The binder, a nanobody, covered a patch on a C-type lectin domain-containing protein from Percomorphaceae fish. This surface combined strands bearing aromatic and aliphatic side chains with neighboring loops rich in acidic residues. All structures and binding changes reported here were computed from modelled interfaces rather than measured.

Target sequence: MDVVRWRAGDQVFLGIRAIVVGEEKTWEEALEYCREHHDDLASVVSETEMMLIQRELRKHNTTEHVWIGLRFLSQDWLWVDGQEMDYEAWGEGGKPLCPHPKMKCGALQVTGGSLSVWEAHDCEERRNFICY

Starting binder sequence: QVQLQESGGGLVQPGGSLRLSCIASGRGSSRYDLGWFRQVPGKERTFVSGISSSGRKAYYVNSVKGRFTISRDRAKNTVYLQMNSLKPEDTAVYYCAALDRSTNQQYWGQGTQVTVSS

Computed backbone of the complex, before any changes:
């Protein structure tokens, strides 16, 4: 499963980006897994990436929400891989500005092909997750 | 706007080594995937190597695997291409490239000449 990114003339370089992990883990365990075995817990930085990730998720039986690299730290939400949050896809109610102490980890709603949302969830819940 | 500035090209004998550098600057440039392409006159640019924004994932075209190593210094926002065991077929202009994942926009440096000849 590759997200096509690099182009030079007609030549296209394919990178391995979205990997759906079928084992359910807490957010911290998922982060450790991705960093050990892949690159990082995935960030979702565009509508194009959202659609591609959802198409990959369609191929798998997952929890209704999957962990992504979205975390509340130091008074704001951030991507743990260092990507900037120019694209936002918060669910109903918008960006949690003062999340409940247990609700500091972000998950992606699984739709299997349509654009969807990310939401704050309890970091100790065990969910499937996406690595880059 | 992202700006890319390459350095390190030159003339080297077959079997020799060179280290290319590329400094990325501009707002948000630390989040970009970075890479190297090369171009021989009269042909299109071709992919050589790329590295993820975190620096954990590196990619290579098969013809350079084991000879070239890409690395990234996130503090300096600089990507390096260590080129060992150089062959005449590696002669090209090498371009640094940056990919902004959020817009799919690609940015290019001016290029640096690498010449491998006896």
């Amino acid at each position: 499963m590759d997200v096509v990114r690099w182009r030079a003339g007609d030549q296209v370089f394919l990178g391995i980006r979205a990997i759906v992990v079928g084992e359910e883990k807490t957010w911290e365990e998922a982060l450790e897994y991705c960093r050990e075995h892949h690159d990082d817990l995935a960030s979702v930085v565009s509508e194009t990436e959202m659609m591609l990730i959802q198409r990959e998720l369609r191929k798998h039986n997952t929890t209704e929400h999957v962990w992504i690299g979205l975390r509340f730290l130091s008074q704001d939400w951030l991507w743990v891989d260092g990507q900037e949050m120019d694209y936002e896809a918060w669910g109903e109610g918008g960006k949690p500005l003062c999340p409940h102490p247990k609700m500091k980890c972000g998950a992606l709603q699984v739709t299997g092909g349509s654009l969807s949302v990310w939401e704050a969830h309890d970091c100790e819940e065990r969910r499937n997750f996406i690595c880059y | 706007q992202v700006q890319l500035q390459e350095s390190g090209g030159g003339l080297v004998q077959p079997g020799g080594s060179l280290r290319l550098s590329c400094i990325a600057s501009g707002r948000g440039s630390s989040r970009y995937d970075l890479g190297w392409f090369r171009q021989v006159p009269g042909k299109e640019r071709t992919f050589v190597s790329g590295i993820s924004s975190s620096g954990r994932k590196a990619y290579y075209v098969n013809s350079v695997k084991g000879r070239f190593t890409i690395s990234r210094d996130r503090a300096k926002n600089t990507v390096y291409l260590q080129m060992n065991s150089l062959k005449p077929e590696d002669t090209a202009v090498y371009y640094c490239a940056a990919l902004d994942r959020s817009t799919n926009q690609q940015y290019w440096g001016q290029g640096t000449q690498v010449t491998v000849s006896s």

Residues are numbered sequentially along each chain, without an antibody numbering scheme.

## Design 1: S53W

Ser53, in the binder's CDR2, hydrogen-bonded to target Gln83. S53W was expected to leave the complex about as stable as before. Tryptophan instead lay against target Asp81 and bonded to its backbone, apparently an even trade. The starting binder remained the working design.

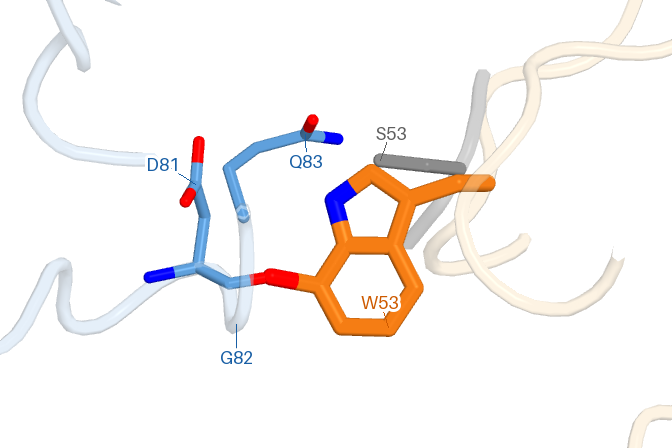
S53W near target Asp81 and Gln83, with the old side chain gray, the new one orange and target residues blue. Here and below, any dashes link polar atoms that lie close in one sampled model; some don't hold up in repeat predictions, and the text doesn't count them.

## Design 2: R101Y

Binder Arg101, in CDR3, formed salt bridges with target Glu49 and Asp81, hydrogen-bonded to Ser43 and touched Val45, Gln83 and Tyr132. Under R101Y, predicted affinity fell. The variant could not be placed reliably, plausibly because neutral tyrosine cannot pair with the two acids. Arginine stayed.

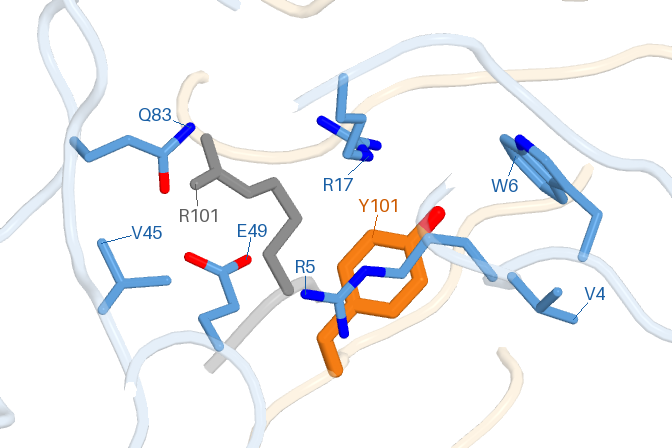
R101Y laid onto the earlier pose, near target Val45, Glu49 and Gln83.

## Design 3: S54P

Binder Ser54, in CDR2, hydrogen-bonded to target Asp39. With S54P, the binder appeared to bind more tightly in the model. Proline rested against target Asp39 and Asp81, and the backbone of binder Arg56 gained a hydrogen bond to Asp39. The ring may have stiffened the loop in a useful shape. This became the working design.

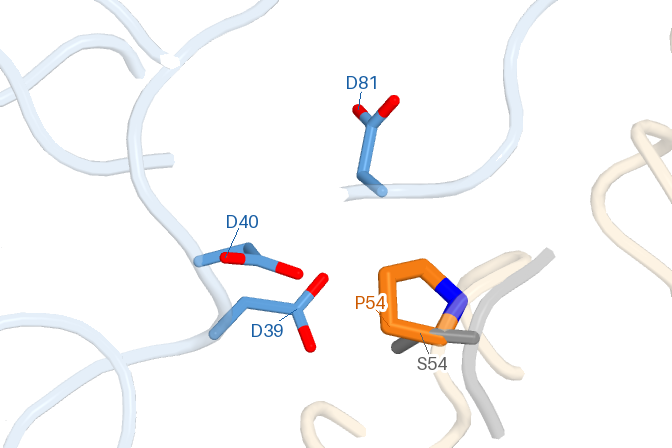
S54P beside target Asp39, Asp40 and Asp81.

## Design 4: L99T

Binder Leu99, in CDR3, lay against target Val4 and Trp6. L99T was predicted to hurt binding badly and was dropped. Threonine only grazed target Arg5 and Trp6, and was probably too short and polar to cover this hydrophobic spot.

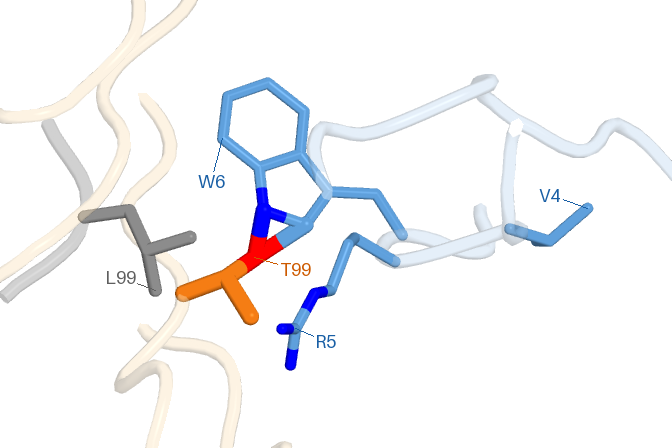
L99T beside target Val4, Arg5 and Trp6.

## Design 5: D33E/S102R

Binder Asp33 (CDR1) touched target Trp6, and binder Ser102 (CDR3) touched target Val45. Following D33E/S102R, computed binding was enhanced. Glu33 added contact with target Ile16, while Arg102 kept Val45 and formed salt bridges with Glu84 and Asp86. Longer reach and complementary charge could both have helped, but neither edit was tested alone. Both entered the working design.

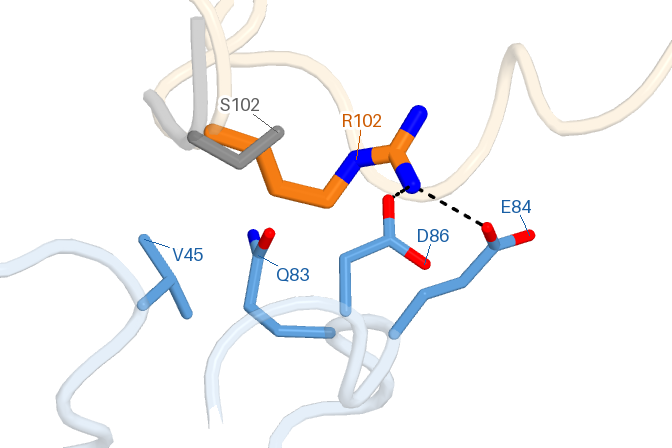
S102R near target Val45, Glu84 and Asp86.

## Design 6: S52F

Binder Ser52, in CDR2, hydrogen-bonded to target Asp39. S52F was expected to weaken the complex greatly. Phenylalanine reached target Trp6, Gly15 and Ile16 but gave up that bond, and binder Arg31 lost its salt bridge with target Glu84. The added nonpolar contact seemingly could not compensate, and serine was retained.

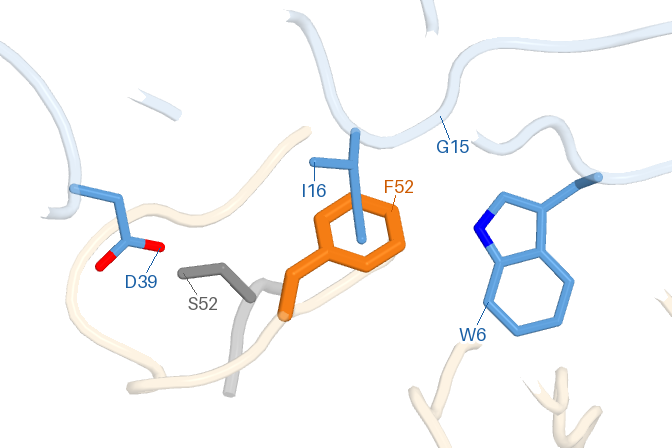
S52F among target Trp6, Gly15, Ile16 and Asp39.

## Design 7: R56G

Binder Arg56, in CDR2, formed salt bridges with target Asp39 and Asp40 and hydrogen bonds with Asp39, despite lying near positively charged Arg35. Under R56G, modelled affinity dropped sharply. Glycine scarcely reached Asp39, suggesting that the lost pairing outweighed any relief from repulsion. The edit was discarded.

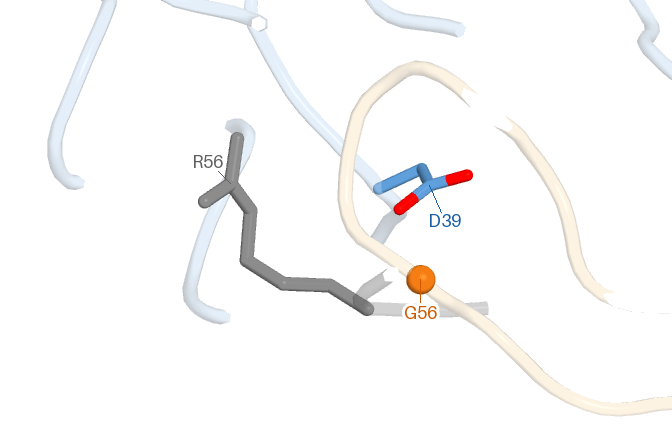
R56G near target Asp39, with the old binder laid onto the new pose.

## Design 8: E33W

Binder Glu33 contacted target Trp6 and Ile16. With E33W, predicted binding was looser. Tryptophan touched the same residues, but binder Arg56 lost its salt bridge to Asp39, Tyr59 left Gly15 and Ala97 left Trp6. The bulky ring may have displaced these neighbors, and Glu33 was kept.

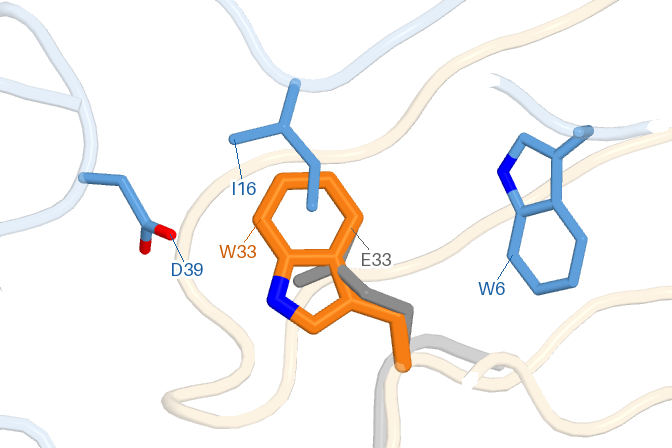
E33W near target Trp6, Ile16 and Asp39.

## Design 9: G35I/K57Q

Binder Gly35 (CDR1) had only marginal contact with target Trp6, while binder Lys57 (CDR2) lay against target Asp39. G35I/K57Q hurt computed binding severely and was not adopted. Ile35 met Trp6, but binder Glu33 and Phe47 lost contact with it, and Gln57 only skimmed target His38, Asp39 and Tyr132. Crowding at Trp6, poorer contact at Asp39 or both could have been responsible.

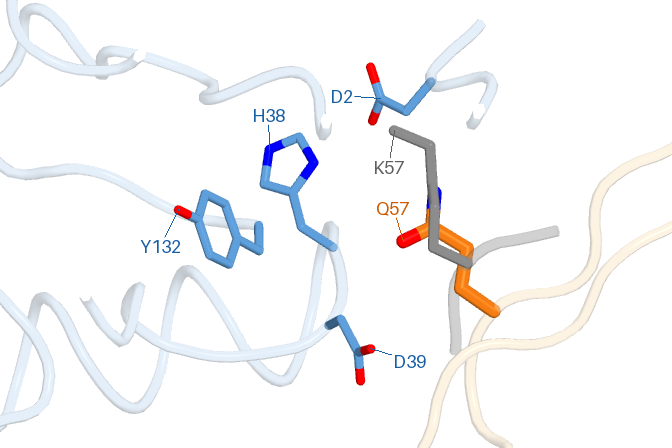
K57Q near target His38, Asp39 and Tyr132.

## Design 10: S52A

S52A removed the hydroxyl through which binder Ser52 bonded to target Asp39. Following this edit, predicted binding was greatly reduced. Alanine hardly touched Asp39, and binder Arg102 lost its salt bridge with target Glu84. Since small and large nonpolar replacements both fared poorly, the hydrogen bond probably mattered. Serine again stayed.

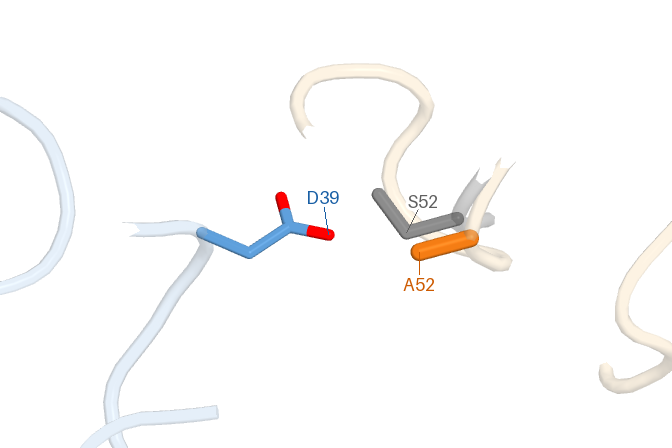
S52A beside target Asp39.

## Design 11: G55D

Binder Gly55, in CDR2, lay at the fringe of target Asp39. G55D was expected to weaken the complex substantially and was set aside. Aspartate found no lasting partner, and binder Arg56 lost its bond to the Asp39 backbone. A side chain here may have distorted the turn, with negative charge near an acidic patch a possible further cost.

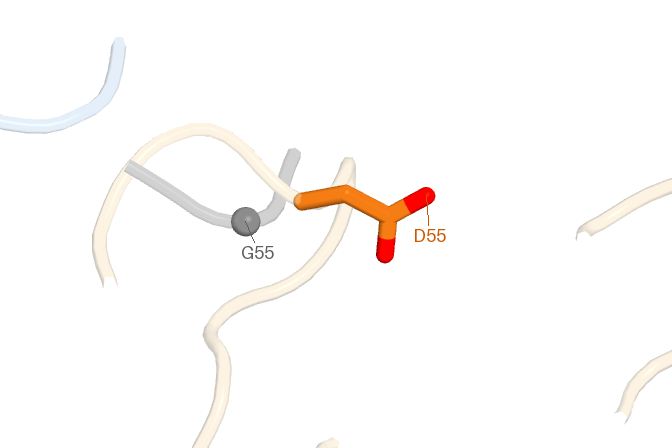
G55D, with no target residue close enough to be drawn.

## Design 12: K57Y

Binder Lys57 rested against target Asp39 without forming a salt bridge. Under K57Y, computed affinity rose. Tyrosine spanned target Ile16 and Asp39, and binder Tyr59 gained contact and a hydrogen bond with target Trp6, although Glu33 lost touch with that residue. An aromatic ring probably suited this partly hydrophobic edge better than lysine. This became the working design.

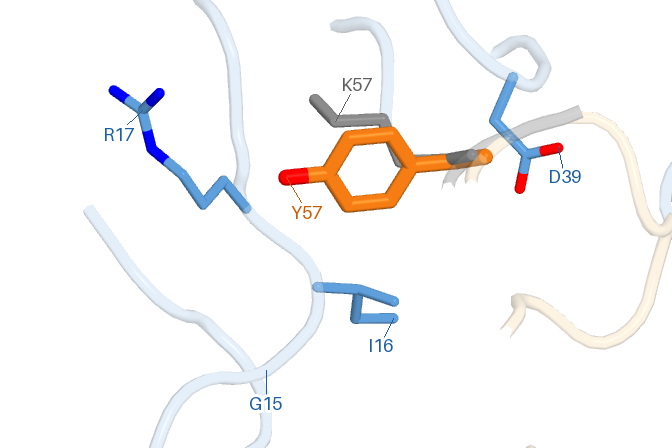
K57Y near target Gly15, Ile16 and Asp39.

## Design 13: R101K/N104M

Binder Arg101 still engaged target Ser43, Glu49 and Asp81, while binder Asn104, also in CDR3, brushed target Val4 and Arg7. With R101K/N104M, the binder appeared to bind far less tightly in the model, and its placement became uncertain. Lysine keeps the charge but may not reproduce arginine's multiple hydrogen bonds; methionine could also have contributed. Neither edit was kept.

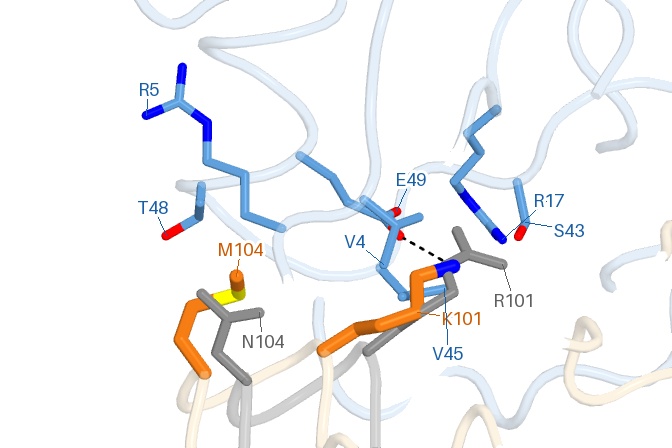
R101K/N104M, with target Val4, Ser43, Val45 and Glu49.

## Design 14: Y59H

Binder Tyr59, in CDR2, hydrogen-bonded to target Trp6 and lay across Trp6, Leu14 and Gly15. Y59H was predicted to hurt binding. Histidine kept Leu14 and Gly15 and bonded to the Leu14 backbone, but lost Trp6, probably because of its shorter reach. Tyrosine was retained.

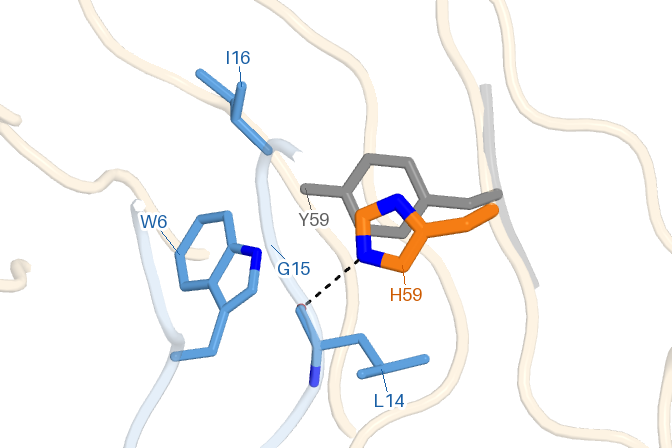
Y59H beside target Trp6, Leu14 and Gly15.

## Design 15: G55K

G55K placed a positive charge where binder Gly55 had just skirted target Asp39. Following this edit, modelled binding was much reduced. Lysine formed a salt bridge with target Asp40 but approached like-charged Arg35, and binder Pro54 lost contact with Asp39. With both charges disfavored, the turn likely depended on glycine's small size or backbone freedom. Glycine stayed.

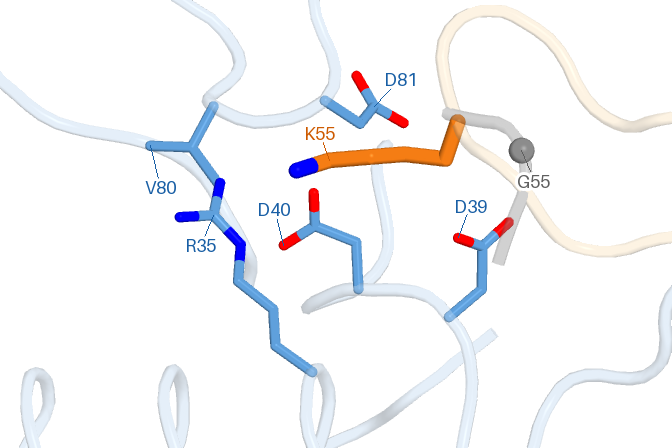
G55K near target Arg35, Asp39 and Asp40.

## Design 16: P54K/L99E

Binder Pro54 touched target Asp39, and binder Leu99 covered target Val4 and Trp6. P54K/L99E was expected to weaken the complex severely and was rejected. No dependable binding geometry emerged. Losing proline's rigidity, putting a charge on the hydrophobic spot or both could explain the result.

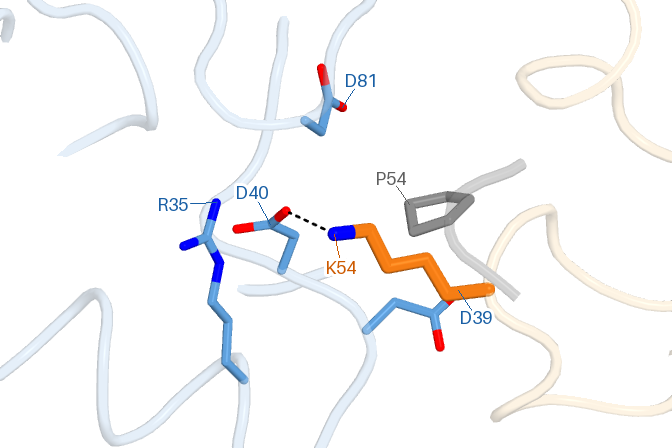
P54K near target Arg35, Asp39, Asp40 and Asp81.

## What the predictions favor

Design 12 was the best overall, carrying D33E/S54P/K57Y/S102R. It was predicted to bind far better than the starting binder, through a confidently modelled interface.

Final binder sequence: QVQLQESGGGLVQPGGSLRLSCIASGRGSSRYELGWFRQVPGKERTFVSGISSPGRYAYYVNSVKGRFTISRDRAKNTVYLQMNSLKPEDTAVYYCAALDRRTNQQYWGQGTQVTVSS

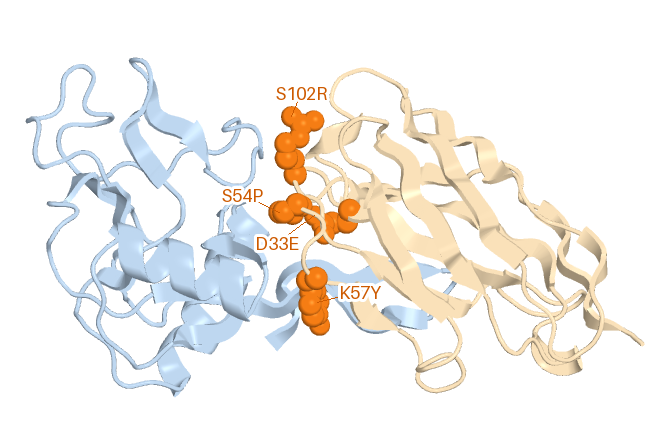
The final complex, with the target pale blue, the binder pale orange and side chains that differ from the start as orange spheres.

The predictions favored nonpolar cover for the target strands around Trp6, supplied by binder Leu99, Tyr59 and the unedited framework residues Phe37 and Phe47. Around target Asp39 and Asp40, they favored a hydroxyl at binder position 52, proline at 54, glycine at 55 and arginine at 56, with an aromatic ring at 57 reaching target Ile16. The other acidic sites paired with binder arginines: Arg101 with Glu49 and Asp81, Arg31 with Glu84, and Arg102 with Asp86, although Arg31 was never varied and Arg102 arrived together with Glu33.

The changes to avoid were nonpolar replacements at binder position 52, bulk at 33, either charge at 55, shorter or more polar side chains at 59 and 99, and loss of arginine at 56 or 101. New contacts generally did not improve predicted binding when they came at the expense of this existing network.